# Refining a nanobody against a caspase-1-like protein

The target is a caspase-1-like protein from Osmeridae, possibly a single domain of it.

Target sequence: MAASELKGVRTQFVERVSKAVMDQLLDYLEDERVLITAEVEEIKEEHRQRAEKARHIIDAVLRKGDAACDKFLTSFQTIDGTLYNELQLRPRPV

Starting nanobody, numbered sequentially along the chain: QVQLQESGGGLVQAGGSLRLSCAASGSGLTILAMGWYRQAPGKEREQVAGILTPRFKVYADSVKGRFTISRDNDTVYLQMNSLKPEDTAVYYCAALFRDEERGGTLVLYWGQGTQVTVSS

A model of the two together, with the target as the first chain:
Amino acid sequence: MAASELKGVRTQFVERVSKAVMDQLLDYLEDERVLITAEVEEIKEEHRQRAEKARHIIDAVLRKGDAACDKFLTSFQTIDGTLYNELQLRPRPV
Amino acid sequence: QVQLQESGGGLVQAGGSLRLSCAASGSGLTILAMGWYRQAPGKEREQVAGILTPRFKVYADSVKGRFTISRDNDTVYLQMNSLKPEDTAVYYCAALFRDEERGGTLVLYWGQGTQVTVSS
């Protein structure tokens, strides 16, 4: 289900995510071993344009399966909750 | 149902400190992450800090070095040091859940908020 959720927001993520948020996402994904160091360095070195970097990050995570997508989504919400909420339904008050 | 109860707000002079806490209770759902948002009058609500694991914490640039987030089970804390008048806002505790009834969608809940006022 996490993979389907991530696919649903792919276009808007690519259009709207900042470089700073992407750097934090890459740090977390490497620390959690969703992406290995070589993958992170490739993304940073070969995809310098913001949108292309965003596409490579999200597509790399999608290829890694549902558990990887879950870690991406939870970290994305935590790192940039404002953007995450704009791409999803509004947060529910308790 | 999830309930989030913030405490620790109040009035403090610039340069002072406050410690906010928030306990989550209710449905028995696993809390994936916790954090703090704030909203000043006339401004949009902004994320202040979040915690995914003890090793992975995030902070807004405006509070880095002054605020520290921590978590103990279902209770999250925000230690606020070197407070400035611009930190004046309602602070909301937030908790992230996976809503299994809606196909595992991530849902962010937050409470009623606690007022923090920093006088100059």
């Amino acid at each position: 289900m996490a993979a389907s959720e991530l696919k649903g927001v792919r276009t808007q993520f690519v259009e709207r995510v900042s470089k700073a948020v992407m750097d934090q996402l890459l740090d977390y994904l490497e620390d959690e071993r969703v992406l290995i160091t070589a993958e992170v360095e490739e993304i940073k070195e070969e995809h310098r344009q913001r949108a292309e970097k965003a596409r490579h990050i999200i597509d790399a995570v999608l290829r890694k399966g549902d558990a990887a997508c879950d870690k991406f989504l939870t970290s994305f919400q935590t790192i940039d909750g404002t953007l995450y909420n704009e791409l999803q339904l509004r947060p529910r008050p308790v | 149902q999830v309930q989030l109860q913030e405490s620790g707000g109040g009035l403090v002079q610039a340069g002072g400190s406050l410690r906010l806490s928030c306990a989550a209770s209710g449905s028995g759902l696993t809390i994936l992450a916790m954090g703090w948002y704030r909203q000043a009058p006339g401004k949009e609500r902004e994320q202040v800090a979040g915690i995914l694991t003890p090793r992975f914490k995030v902070y807004a640039d405006s509070v880095k070095g002054r605020f520290t987030i921590s978590r103990d089970n279902d209770t999250v804390y925000l230690q606020m040091n070197s407070l400035k008048p611009e930190d004046t806002a309602v602070y909301y505790c937030a908790a992230l859940f996976r809503d299994e009834e809606r196909g595992g969608t991530l849902v962010l809940y937050w409470g009623q908020g606690t007022q923090v006022t920093v006088s100059s």

All structures and outcomes here are computed predictions, and none has been checked by experiment.

Step 1. Changing the binder's L52→F in CDR2 and Y109→H in CDR3 sharply decreases predicted affinity relative to the starting design, our first reference. L52 normally nestles against the target's Y28, T74, S75 and T78, while Y109 rests on target V94. The variant has no reliable placement. A bulkier ring at 52 or a more polar one at 109 could be responsible, and both are dropped.

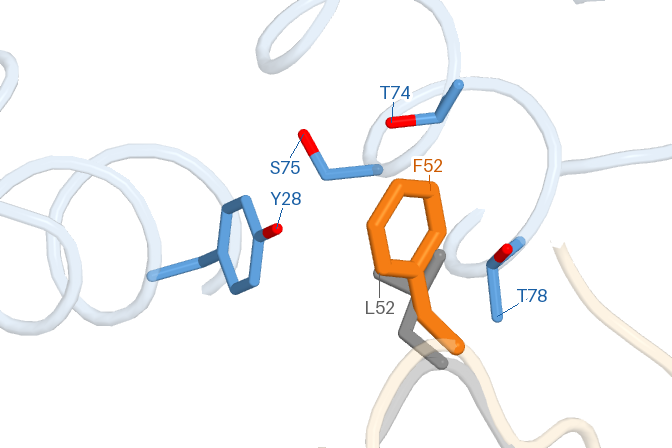
L52→F, laid onto the earlier pose, near target Y28, T74, S75 and T78, with the old side chain gray, the new one orange and target residues blue. The close-ups each come from a single predicted structure, whose polar contacts are dashed; the text follows the consensus of the predictions, so the two can differ.

Step 2. With L32→R in CDR1 and V107→P in CDR3, the nanobody is predicted to bind more weakly. The original residues only graze target T74 and R92, respectively, yet the new pose is uncertain. Adding a charge and constraining a loop's backbone are very different changes, and this step cannot separate them. The reference stays.

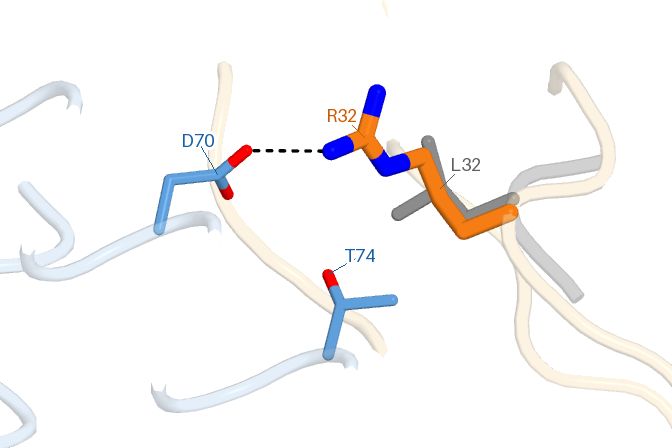
L32→R beside target D70 and T74.

Step 3. The pair V58→Q in CDR2 and V107→Q is computed to be strongly unfavorable. Binder V58 lies against target T78 and I79, and V107 brushes target R92. No dependable pose emerges with the glutamines. A polar amide may be a poor neighbor for greasy I79, though either change could cause the loss. Neither is kept.

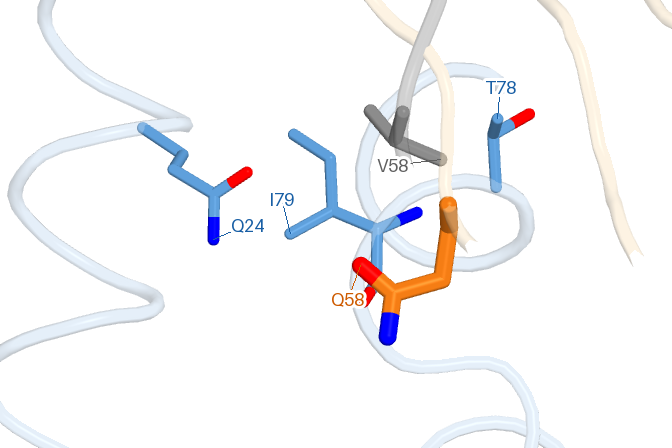
V58→Q with target Q24, T78 and I79.

Step 4. Predicted affinity increases with G50→S in CDR2. Serine, like glycine, makes only glancing contact with target T78. The pose shifts, and the binder gives up both Y37's hydrogen bond to target Q77 and V58's packing on T78 and I79. These contacts do not explain the gain, though serine might steady the backbone. This design becomes the reference.

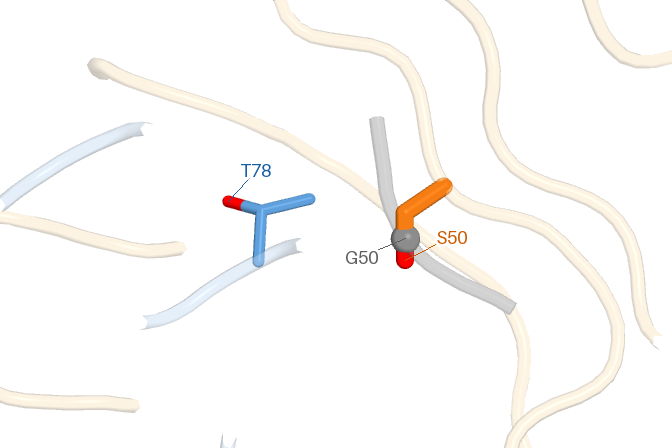
G50→S next to target T78.

Step 5. Next comes L52→V, which is computed to be unfavorable. In the reference, this leucine reaches target Y28, T74 and S75, and with valine the complex cannot be placed with confidence. The shorter side chain, branched close to the backbone, probably cannot fill the same space. Leucine stays.

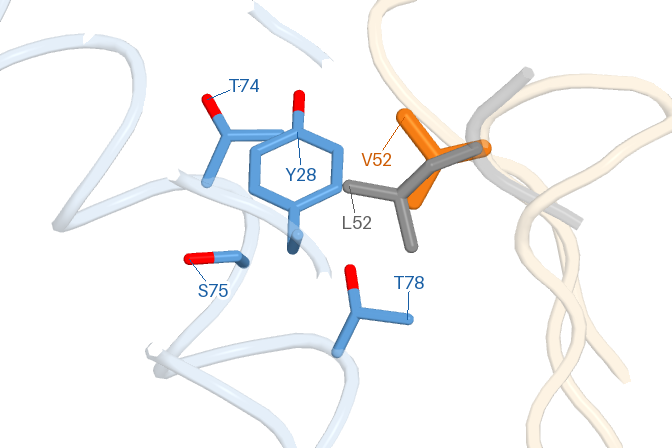
L52→V among target Y28, T74, S75 and T78.

Step 6. On its own, L32→R is predicted to make the nanobody bind much more tightly. Where leucine merely skimmed target T74, the long, positive arginine forms a salt bridge with target D70. This suggests that V107→P was the trouble in step 2, although that design also lacked S50. The reference now carries S50 and R32.

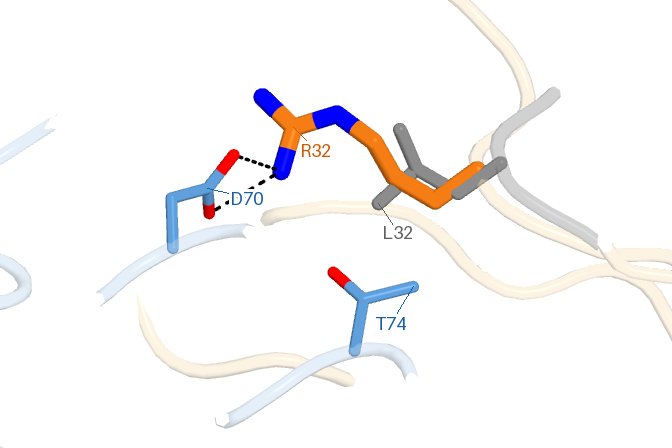
L32→R with target D70 and T74.

Step 7. Two CDR3 changes, E101→I and G104→K, bring a large decrease in predicted affinity. Position 101 has no consistent target contact before or after. G104 lightly touches target E5, but lysine finds no lasting partner, and binder L108 loses its packing on target Q77. Removing a flexible glycine or a surface charge may reshape the loop. Both changes are discarded.

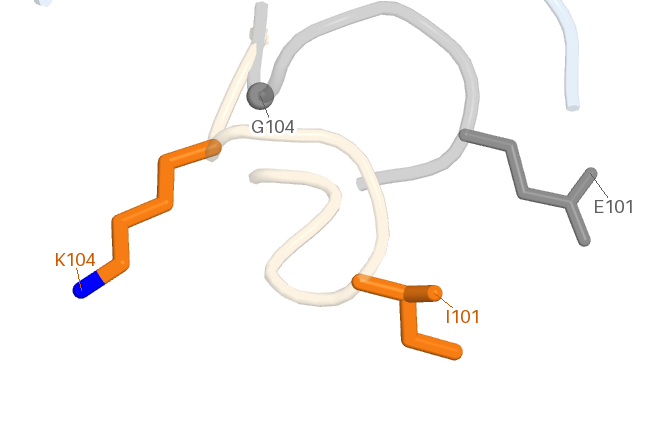
G104→K and E101→I, with the old binder laid onto the new pose and no target residue close enough to draw.

Step 8. T105→L in CDR3 leaves predicted affinity essentially unchanged. Threonine's faint contact with target Q88 gives way to an equally faint one with target E5. The added hydrophobic surface apparently finds little to bury itself against, and the reference keeps threonine.

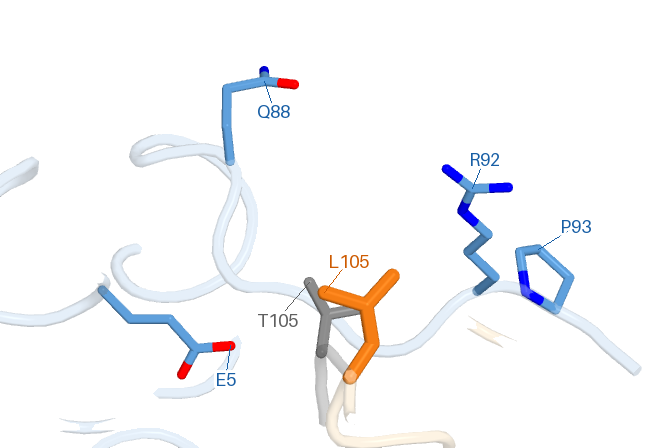
T105→L near target E5, Q88, R92 and P93.

Step 9. Combining V58→L with L108→F in CDR3 yields a design predicted to bind far more weakly. Leucine at 58 packs against target T78 and I79, which valine only grazes in the reference, and phenylalanine at 108 retains the contact with target Q77. Nothing in these contacts accounts for the drop. The pair is set aside.

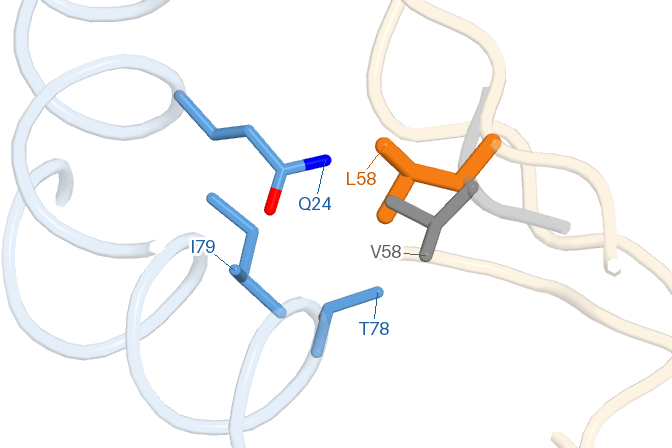
V58→L alongside target Q24, T78 and I79.

Step 10. L52→W is computed to be highly unfavorable. Leucine's fit against target Y28, T74, S75 and T78 is replaced by an unresolved pose. With valine also faring poorly, and phenylalanine part of an unfavorable pair, the site seems to select for leucine's size and shape as well as its hydrophobicity. L52 remains.

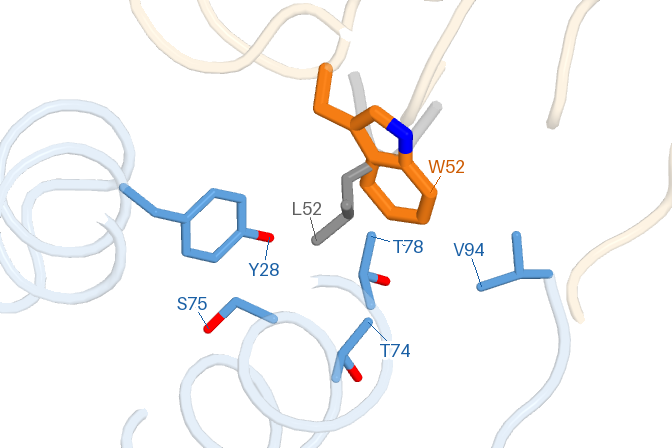
L52→W with target Y28, T74, S75, T78 and V94.

Step 11. Predicted affinity decreases when CDR2 takes T53→V. Both side chains just reach target Y28 and E32, but the pose moves. Binder R102 and V107 now pack on target R92, and L108 on target P91, while binder F56 leaves target D27. Threonine's hydroxyl may suit this partly polar spot better than a methyl, and the new contacts evidently do not compensate. The reference holds.

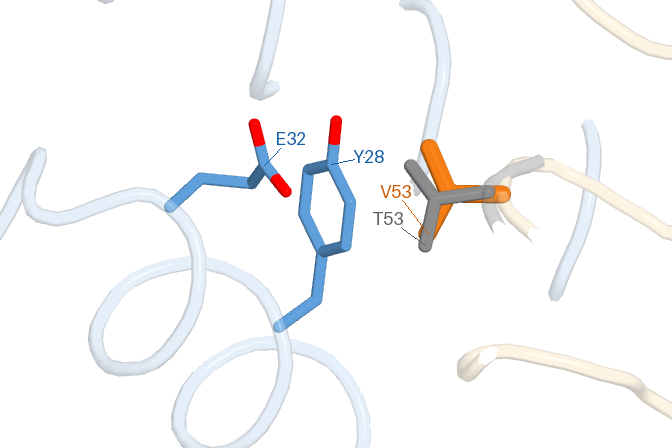
T53→V beside target Y28 and E32.

Step 12. With A33→L in CDR1, binding is predicted to be much weaker. Alanine scarcely meets target T78, whereas leucine presses on Q77 and T78. Binder Q47 gains a hydrogen bond to the backbone of target G81, S50 packs on T78, and F56 on S75. However, binder L52, F56 and L106 lose target S75, D27 and Y84, respectively. The larger side chain may wedge its neighbors out of place, and it is not retained.

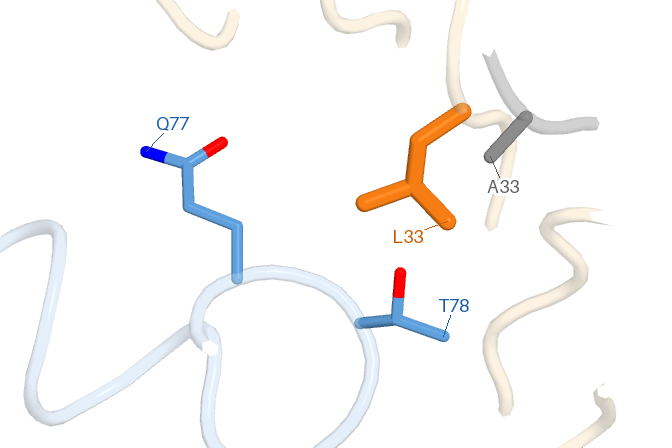
A33→L against target Q77 and T78.

Step 13. The CDR3 change L106→I causes a steep decrease in predicted affinity. Leucine sits against target L73 and Y84, a hydrophobic patch, and the isoleucine variant settles into no trustworthy pose. The two residues are isomers, so the position of the branch probably matters, either for packing or for loop shape. Leucine is kept.

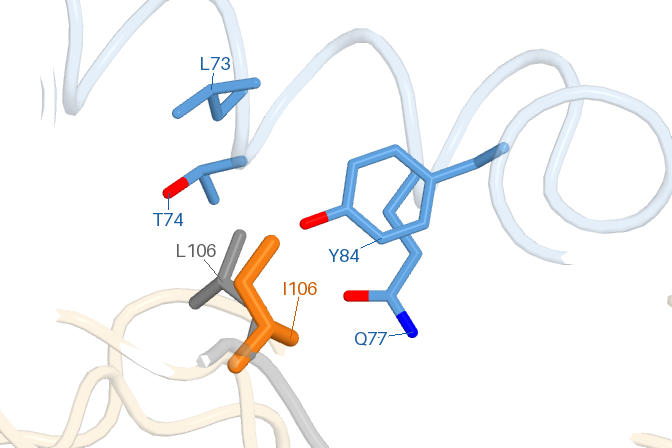
L106→I near target L73, T74, Q77 and Y84.

Step 14. Together, S50→L and the CDR3 change R98→M are computed to be very unfavorable. S50 has only a light touch on target T78, but R98 forms salt bridges with target E5 and D70. The variant's placement is uncertain. Methionine cannot supply that charge, and leucine may crowd position 50, so neither can be singled out. The reference is unchanged.

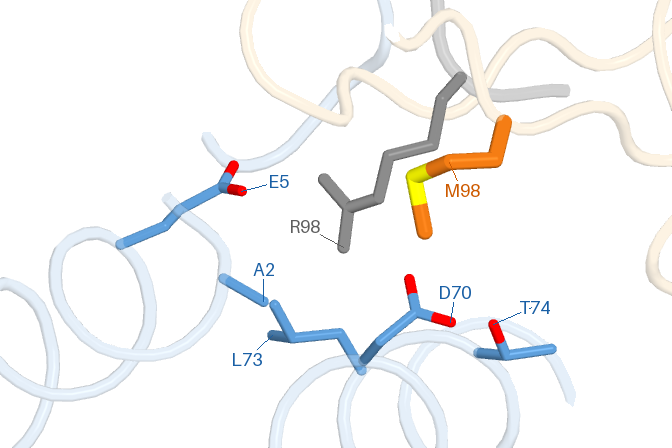
R98→M with target A2, E5, D70, L73 and T74.

Step 15. V58→I is computed to be roughly neutral. Isoleucine turns valine's marginal contact with target T78 and I79 into closer packing, with no evident benefit. Since an extra carbon is tolerated here, suspicion for step 9 leans toward L108→F, though leucine and isoleucine need not behave alike. Valine stays.

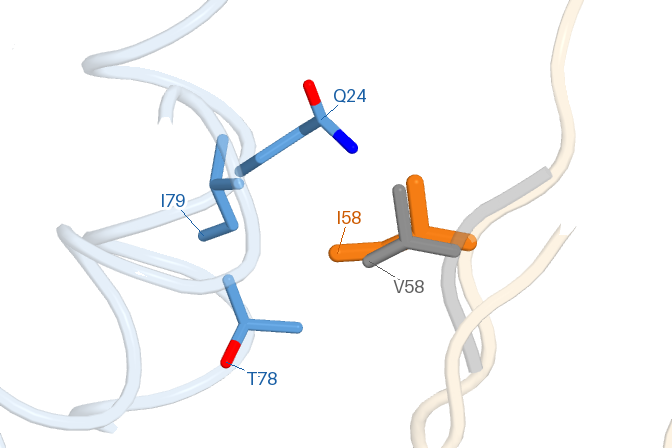
V58→I by target Q24, T78 and I79.

Step 16. After R98→N, the nanobody is predicted to bind far more weakly. The arginine that bridged target E5 and D70 is gone, and no convincing pose is found. Neither polar asparagine nor, in step 14, nonpolar methionine has arginine's charge and full reach, which this acidic site appears to need. R98 is retained.

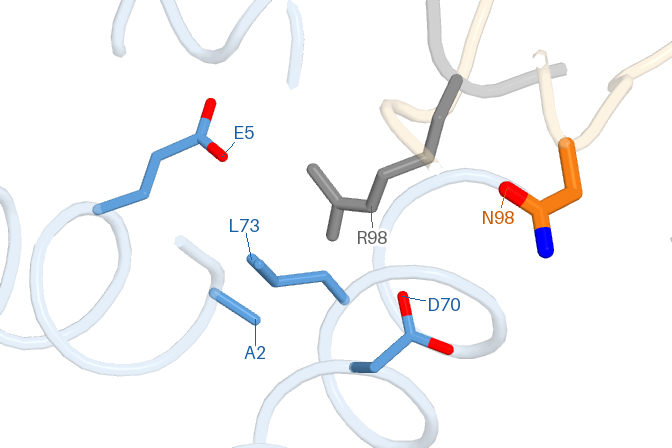
R98→N near target A2, E5, D70 and L73.

Step 17. Predicted affinity increases with A33→P and the CDR3 change F97→L. Proline packs on target T74 in place of alanine's slight contact with T78, while position 97 has no persistent target contact either way. Binder R32 also packs on T74, and framework Y37 regains its hydrogen bond to target Q77 and rests on G81. Binder F56, L106 and L108 lose target D27, Y84 and Q77, respectively. Compact proline may brace CDR1 without leucine's bulk, but L97 could equally act through the shape of CDR3. Both are carried forward.

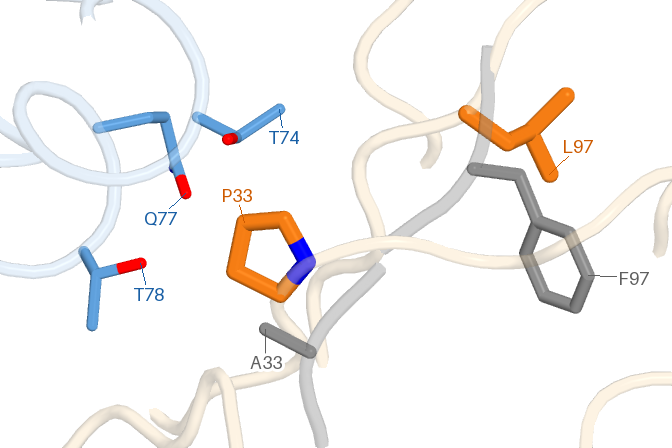
A33→P and F97→L, with target T74, Q77 and T78.

The step 17 design is the best overall. It carries L32→R, A33→P, G50→S and F97→L, has a confidently modelled interface, and is predicted to bind much more tightly than the starting nanobody.

Final sequence: QVQLQESGGGLVQAGGSLRLSCAASGSGLTIRPMGWYRQAPGKEREQVASILTPRFKVYADSVKGRFTISRDNDTVYLQMNSLKPEDTAVYYCAALLRDEERGGTLVLYWGQGTQVTVSS

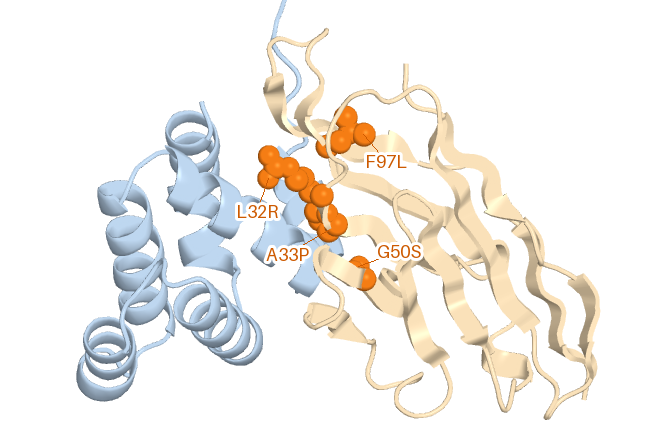
The final complex, with the target pale blue, the binder pale orange and side chains that differ from the start as orange spheres.

So what does this target want? The predictions favor positive charge at its acidic site, with binder R98 pairing with target E5 and D70, and R32 also reaching D70. Beside that site, they favor carefully sized hydrophobic side chains. Binder L52 and F56 cover the target surface around Y28, S75 and T78, and valine or isoleucine at 58 meets T78 and I79. In CDR3, L96 lies on target T74, Q77 and Y84, while L106 packs on L73 and hydrogen bonds through its backbone to E5. Framework Y37 and Q47 add hydrogen bonds to target Q77 and to the backbone of T78 and G81, although these two positions and 56 and 96 were never varied.

The predictions also favor compact residues at binder positions 33 and 50, here proline (tested only with L97) and serine, and threonine over valine at 53. They argue against removing the charge at 98, shrinking or enlarging L52, moving the branch of L106, or putting leucine at 33. Extra packing alone is a poor guide on this surface, since several changes add contacts while predicted affinity stays level or falls.